# A nanobody interface with formamidopyrimidine-DNA glycosylase

## The starting design

The starting design is a 121-residue nanobody modelled against formamidopyrimidine-DNA glycosylase, a DNA repair enzyme. All structures and effects described here are computed, and none comes from measurement.

Target sequence: MPELPEVETTRRGIAPHLEGAAVSGIVVRQPRLRWPVPENLSPLLNGQRLNSVGRRGKYLLLNFAPGSLLLHLGMSGSLRVLPNGTPPQRHDHFDLEFDNNSLLRLRDPRRFGAVLWQPTGECHELLARLGLEPLREGSMATICIRSANHAASPSSS

Starting nanobody sequence: DVQLVESGGGLVQPGGSLRLSCAASGFTLRNYIVGWFRQAPGKEREFIGAINFLLGITYYEVSEKGRFTISRDNSKNTLYLQMNSLRPEDTAVYYCAALDLESDDDVFDYWGQGTLVTVSS

Folding the sequences together gives this model.
Amino acid sequence: MPELPEVETTRRGIAPHLEGAAVSGIVVRQPRLRWPVPENLSPLLNGQRLNSVGRRGKYLLLNFAPGSLLLHLGMSGSLRVLPNGTPPQRHDHFDLEFDNNSLLRLRDPRRFGAVLWQPTGECHELLARLGLEPLREGSMATICIRSANHAASPSSS
Amino acid sequence: DVQLVESGGGLVQPGGSLRLSCAASGFTLRNYIVGWFRQAPGKEREFIGAINFLLGITYYEVSEKGRFTISRDNSKNTLYLQMNSLRPEDTAVYYCAALDLESDDDVFDYWGQGTLVTVSS
Repeated sequence: MPELPEVETTRRGIAPHLEGAAVSGIVVRQPRLRWPVPENLSPLLNGQRLNSVGRRGKYLLLNFAPGSLLLHLGMSGSLRVLPNGTPPQRHDHFDLEFDNNSLLRLRDPRRFGAVLWQPTGECHELLARLGLEPLREGSMATICIRSANHAASPSSS
Repeated sequence: DVQLVESGGGLVQPGGSLRLSCAASGFTLRNYIVGWFRQAPGKEREFIGAINFLLGITYYEVSEKGRFTISRDNSKNTLYLQMNSLRPEDTAVYYCAALDLESDDDVFDYWGQGTLVTVSS
């Protein structure tokens, strides 16, 4: 089960390989995890450069200019950076492909993880519920501190 | 007080069927993933499957697909497990458990006491 230290290790493992690269494609093989995967991710992310990989609680935040892609691994999930074109295996539910010949692949046998979208300037309700976090996670943590006082209601289901 | 109570266990012949229920009191399951686990003697507790009470999404462990069906009734605050084509290796104590949909630690906060299922001639 991914715990906070494991999530931070995942963040550190992903960031050097993907930060600065632009999204070249998105593949959703299972649209229903803990929450439905947002249907509009391709037009939002194609061509966008990954500016940073953050963390808030057990959420990984992939930060792009238009917003952040939130990833939660749940009980059984894992993220791997693989070469583009690597054949998927059972339970490989979501790929984010980059123009540097790498993809980020979510494997989640139990489907308790999440793929969510948070537009720039907004704080997803699930992050707002976490309350105050250390500000080392960048400007997104600052936005969520303010939003936690006025909880936003995302249309995630 | 908050509790989950399983029922419907018992002795059944191989090839038979049982329907287990898990009723919640003191809280609503609407905002939870509620699942079934089982523990056979001398074995680790294993996940069977779950349902997202809000959205109706089901999650099954692959090995149990096809024989077991999970469903819920929001109005009765109750989770069900329909078990068909039962085998002696299905003998176990069956537990229900609830996970807050918005939890970030993925800990099932509430557990029932379990109901025994025995599959034997």

Numbering is sequential along each chain, not by an antibody scheme. The binder sits mainly on arginine-rich target loops. Its CDR2 loop lies against target Arg32 to Pro36, Arg111 and Phe112, while CDR3 reaches from target Arg34 and Met75 to the helical residues Leu126 and Arg129.

## CDR3 near the target helix and strands

Following Glu102Asp and Ser103Tyr, the target is predicted to be bound far worse than by the starting design. Binder Glu102 originally rests against target Leu126 and forms a salt bridge with Arg129, while the binder backbone at Ser103 hydrogen-bonds to target Arg34. The variant has no reliable pose, and neither substitution can be blamed alone.

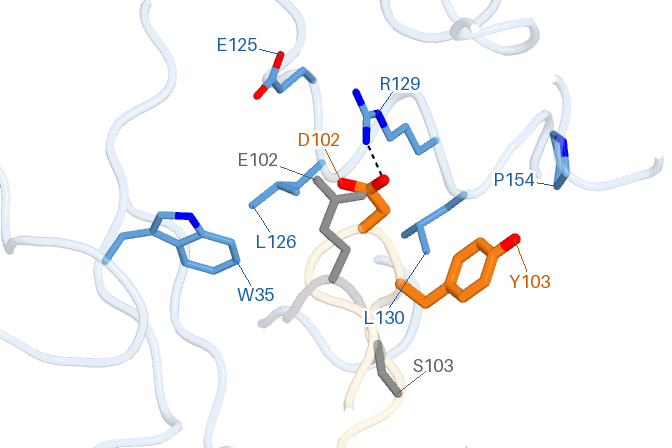
Glu102Asp and Ser103Tyr, with old side chains gray and new ones orange, near target Trp35, Leu126 and Arg129 in blue. The close-ups each come from a single predicted structure, whose polar contacts are dashed; the text counts only contacts that most of the models share.

For this binder, Asp104Trp hinders predicted binding. The aspartate touches target Leu130 and hydrogen-bonds through its backbone to target His72. The variant cannot be placed with confidence, but a bulky indole may not fit there.

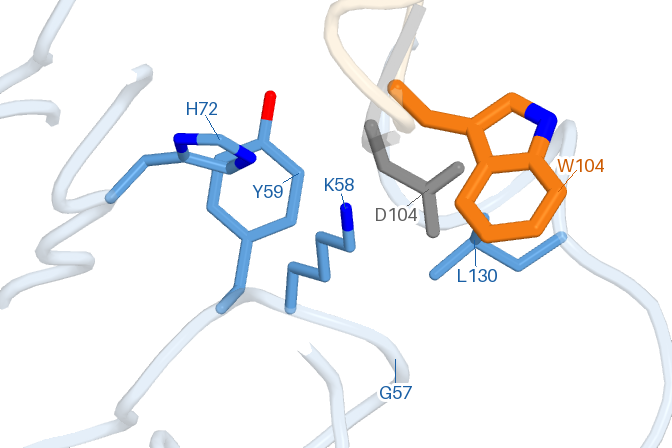
Asp104Trp beside target Lys58, His72 and Leu130.

## CDR2 and CDR3 along the target loops

Tyr59Gln is expected to weaken binding. Binder Tyr59 lies against target Arg111 and Phe112 and hydrogen-bonds to the backbone of target Leu33. Glutamine's contacts are uncertain, though a neutral amide probably offers little in exchange for the ring.

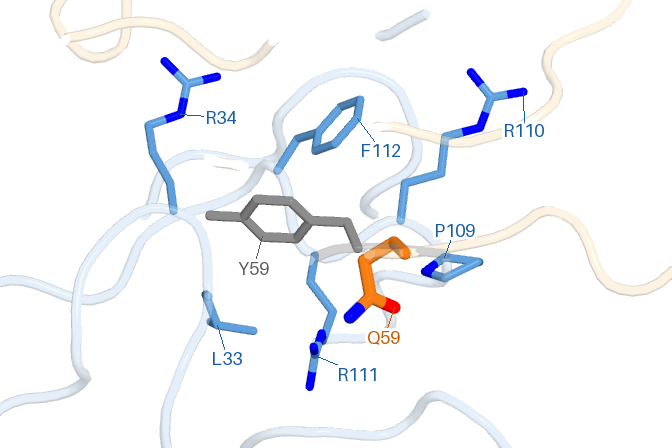
Tyr59Gln beside target Leu33, Arg111 and Phe112.

The computed outcome of Asn52Gly with Asp105Ile is a large loss of target engagement. Binder Asn52 hydrogen-bonds to the backbone of target Arg34, whereas binder Asp105 only grazes target Lys58. Removing the amide is a plausible cause, but the substitutions come together and yield no dependable pose.

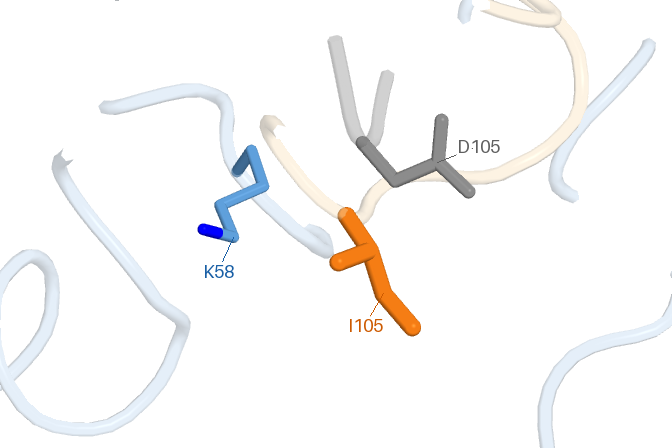
Asp105Ile beside target Lys58.

Following Leu55Trp and Phe108Arg, predicted binding is worse than for the current lead, still the starting design. Binder Leu55 meets target Trp35 and Pro36, and binder Phe108 meets target Met75 and Phe112. Added bulk or charge could disturb these nonpolar contacts, though the new arrangement is unresolved.

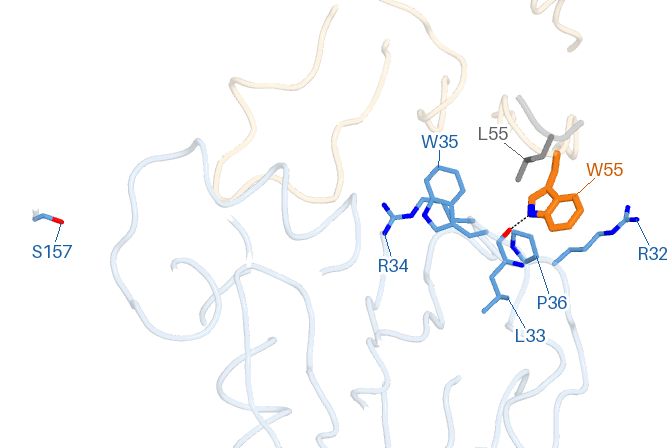
Leu55Trp beside target Arg32, Trp35 and Pro36.

For this binder, Tyr59Phe hinders modelled binding. Only the hydroxyl is removed, which suggests that the ring needs its hydrogen bond to target Leu33 to serve well here. No trustworthy pose is available to confirm this.

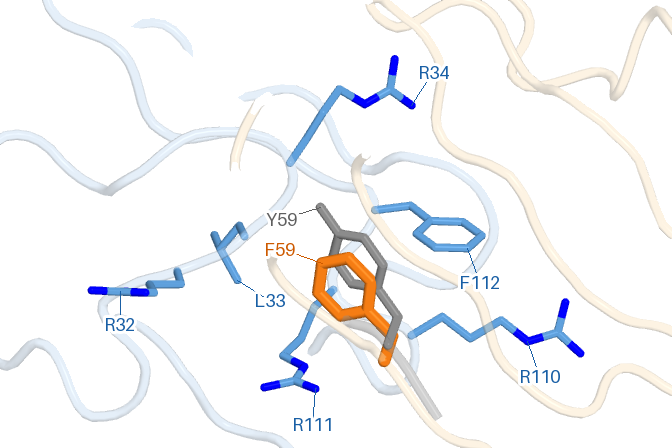
Tyr59Phe beside target Leu33, Arg111 and Phe112.

What Asn52Tyr does to predicted binding is weaken it greatly. The variant's placement is uncertain, but a large ring probably cannot reproduce asparagine's bond to the backbone of target Arg34, a bond that glycine's missing side chain also rules out.

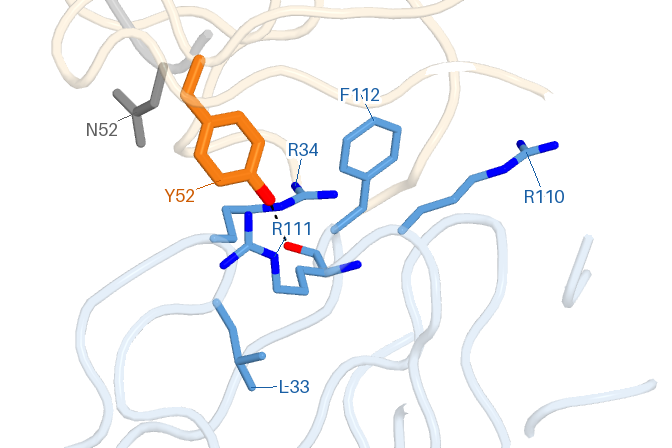
Asn52Tyr beside target Leu33, Arg34 and Phe112.

The predicted outcome of Tyr59Glu is improved engagement, and this variant becomes the current lead. Glutamate gives up the contacts with target Leu33 and Phe112, lies against target Arg110 and Arg111, and forms a salt bridge with the latter. Since the similarly sized glutamine fares poorly, negative charge is the likely advantage.

Elsewhere, binder Leu54 gains contact with target Trp35, and the backbone of binder Leu55 bonds to target Arg32. Binder Thr58 and Phe108 lose their links to target Arg111 and Phe112, respectively, and binder Lys65 nears the like-charged target Arg90.

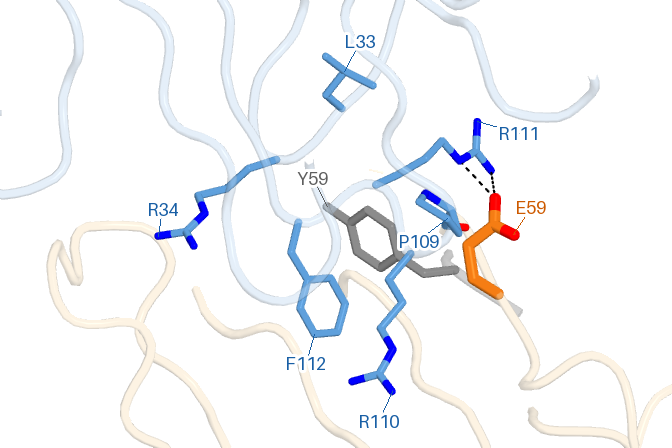
Tyr59Glu beside target Arg110, Arg111 and Phe112.

Following Leu55Phe, the target is expected to be bound worse than by the current lead. Phenylalanine still touches target Trp35 and Pro36, but the backbone bond to target Arg32 disappears, as does a salt bridge between binder Glu61 and target Arg110. The larger ring may shift the loop.

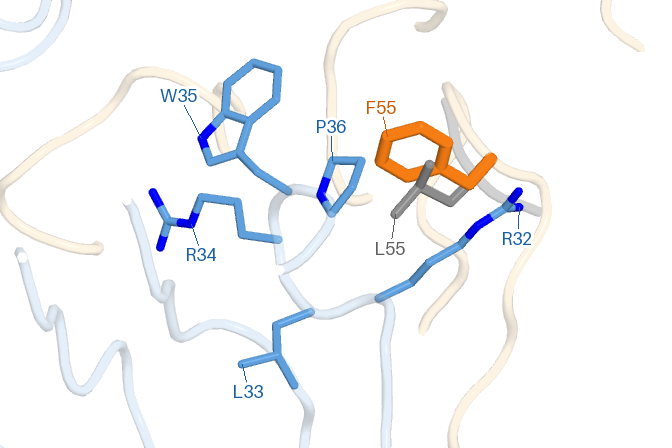
Leu55Phe beside target Arg32, Trp35 and Pro36.

For this binder, Glu59Tyr with Glu102Asp severely hinders predicted binding. The reversion removes the charge paired with target Arg111, and the shorter acid may struggle to reach target Leu126 and Arg129. No reliable pose emerges, and although both Asp102 variants fare badly, neither tests it alone.

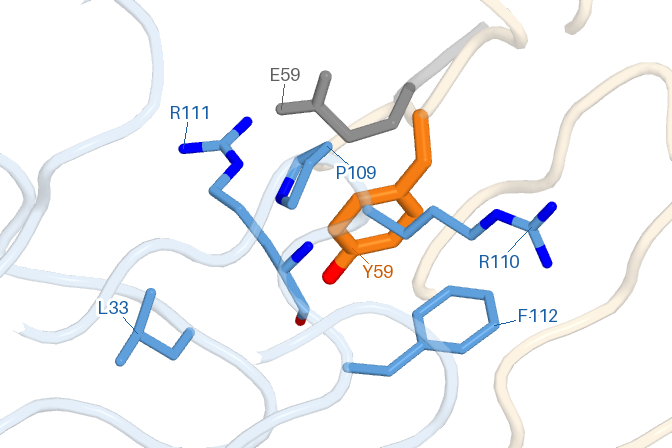
Glu59Tyr, laid onto the earlier design's pose, beside target Arg110, Arg111 and Phe112.

Ser103Asn leaves computed binding about as it is and is not carried forward. Either residue bonds to target Arg34 through its backbone, which may explain the tolerance. A hydrogen bond from binder Asp104 to target His72 is lost without evident cost.

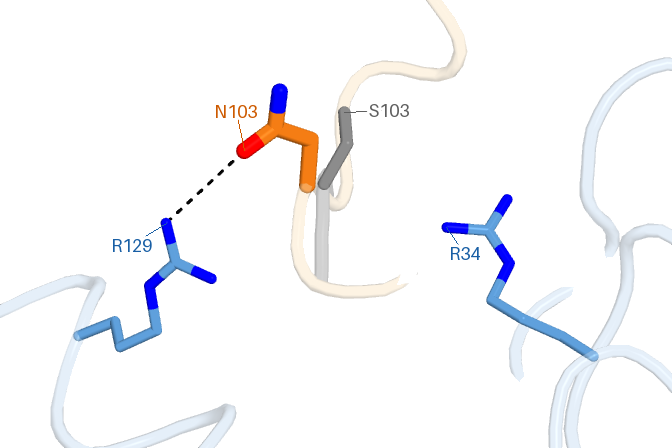
Ser103Asn beside target Arg34 and Arg129.

## Around target Met75, Phe112 and Arg34

The modelled outcome of Phe108Glu is a large loss of engagement. In the current lead, the ring rests on target Met75. The new contacts are unknown, but a charged group probably suits this nonpolar spot poorly, consistent with the earlier variant containing Phe108Arg.

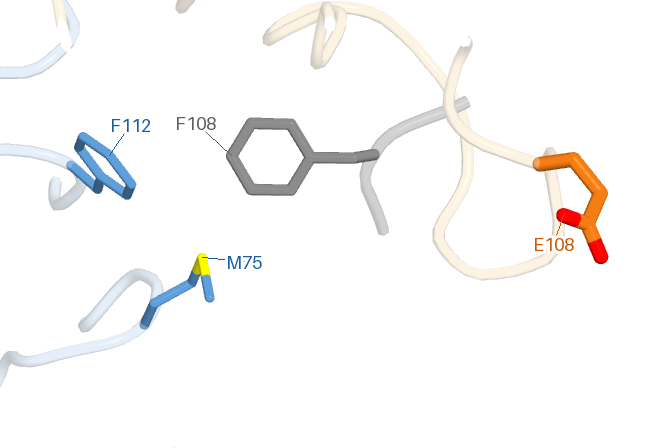
Phe108Glu, laid onto the earlier design's pose, beside target Met75 and Phe112.

Following Asn52Ser and Ile57Leu, predicted binding is far worse than for the current lead. Serine may be too short to bond to the backbone of target Arg34, and leucine may fit target Arg32 and Arg111 less well than isoleucine does. The pose is uncertain and the two effects cannot be separated.

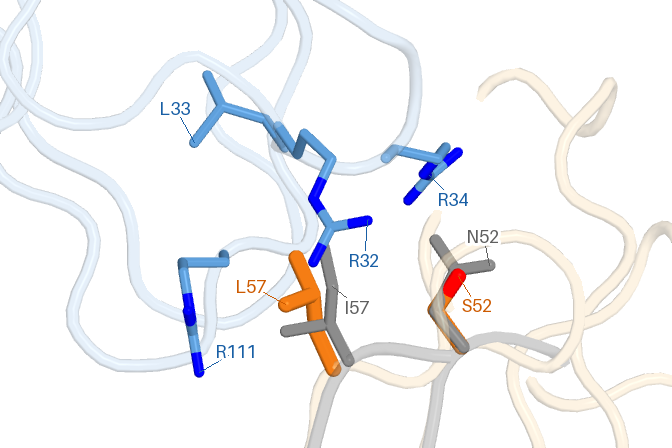
Asn52Ser and Ile57Leu beside target Arg32, Arg34 and Arg111.

For this binder, Ala50Ile is predicted to hinder binding greatly. Alanine's methyl group already touches target Phe112, so a larger, branched side chain probably lacks room, although the variant gives no dependable structure.

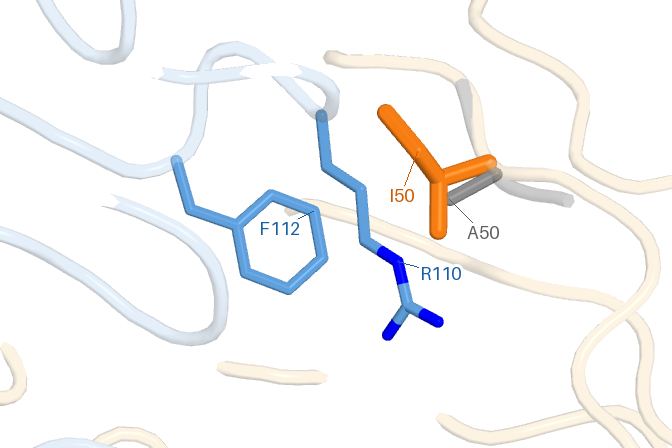
Ala50Ile beside target Arg110 and Phe112.

What Asp106Leu does to predicted binding is strengthen it, and it joins Tyr59Glu in the current lead. Aspartate forms salt bridges with target Arg34 and Lys58 and touches Gly74 and Met75, whereas leucine lies against target Arg34, His72, Gly74 and Phe112. Binder Ile33 gains contact with target Arg34 and binder Phe108 regains target Phe112, while binder Ser103 loses its backbone bond. Nonpolar packing appears to outweigh charge pairing here.

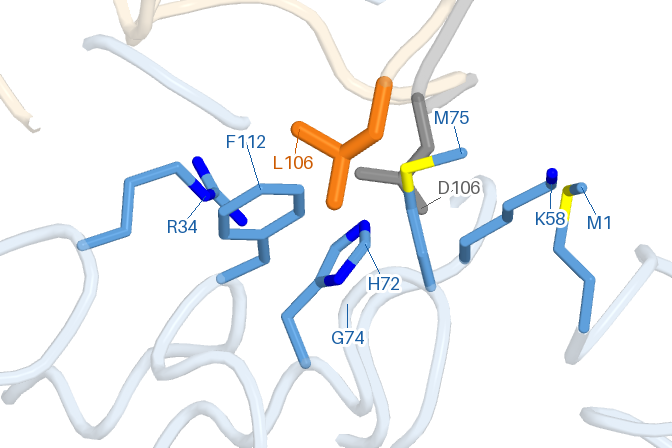
Asp106Leu among target Arg34, Lys58, His72, Gly74 and Phe112.

The expected outcome of Leu55Thr is a large loss of engagement. Threonine keeps the backbone bond to target Arg32 but no longer reaches Trp35 and Pro36, and binder Phe108 parts from target Phe112. Taken with the phenylalanine result, this suggests that leucine is large enough to cover the patch without displacing the loop.

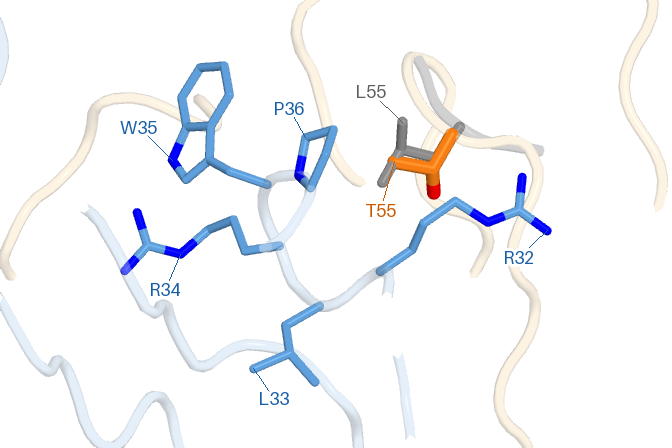
Leu55Thr beside target Arg32, Trp35 and Pro36.

## The margins of CDR3

Following Asp100Arg and Val107Asn, the target is predicted to be bound better than by the current lead, and both are kept. Binder Asp100 only brushes target Arg129, and arginine makes no lasting contact. Binder Val107 has no stable target partner, and asparagine just reaches target Met1. Binder Glu102 loses both its proximity to the like-charged target Glu125 and its salt bridge with target Arg129. These contacts do not clearly explain the gain, and neither substitution can be credited alone.

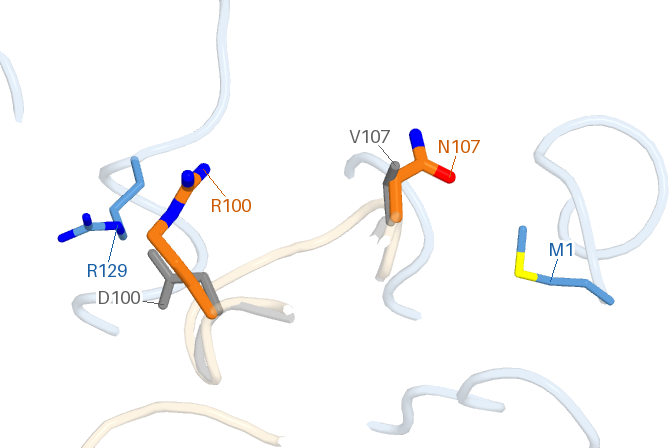
Asp100Arg and Val107Asn with target Met1 and Arg129.

## The whole interface

The best design carries Tyr59Glu, Asp100Arg, Asp106Leu and Val107Asn. Its interface is modelled with confidence, and its predicted binding is far better than that of the starting design.

Final nanobody sequence: DVQLVESGGGLVQPGGSLRLSCAASGFTLRNYIVGWFRQAPGKEREFIGAINFLLGITEYEVSEKGRFTISRDNSKNTLYLQMNSLRPEDTAVYYCAALRLESDDLNFDYWGQGTLVTVSS

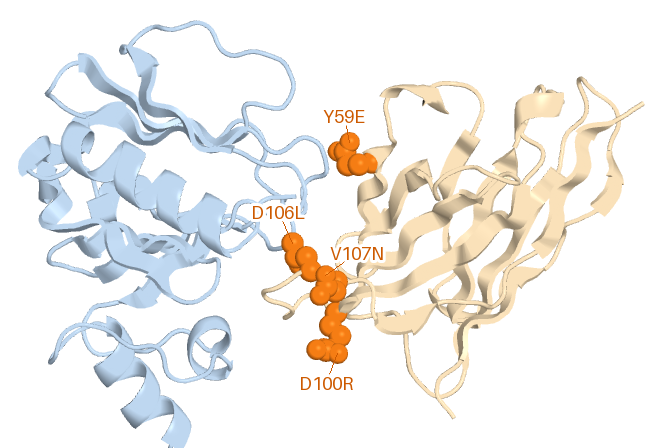
The final complex, with the target pale blue, the binder pale orange and side chains that differ from the start as orange spheres.

In the binder's CDR2, the predictions favor an acid at position 59 facing target Arg110 and Arg111, a small residue at 50 against target Phe112, asparagine at 52 for the backbone of target Arg34, and leucine at 55 on target Trp35 and Pro36.

In CDR3, they favor nonpolar side chains at 106 and 108, with leucine near target Arg34 and His72 and phenylalanine on target Met75 and Phe112. They also support keeping binder Glu102 against the target helix and Asp104 beside target His72. Position 103 accepts serine or asparagine, and Arg100 and Asn107 are supported only as a pair.

The predictions disfavor bulk at binder positions 50, 52 and 104, an aromatic or small polar residue at 55, and charge at 108. Although the site is rich in arginine, an acid is favored only in particular places: adding one at 59 improves predicted binding, and so does replacing one with leucine at 106.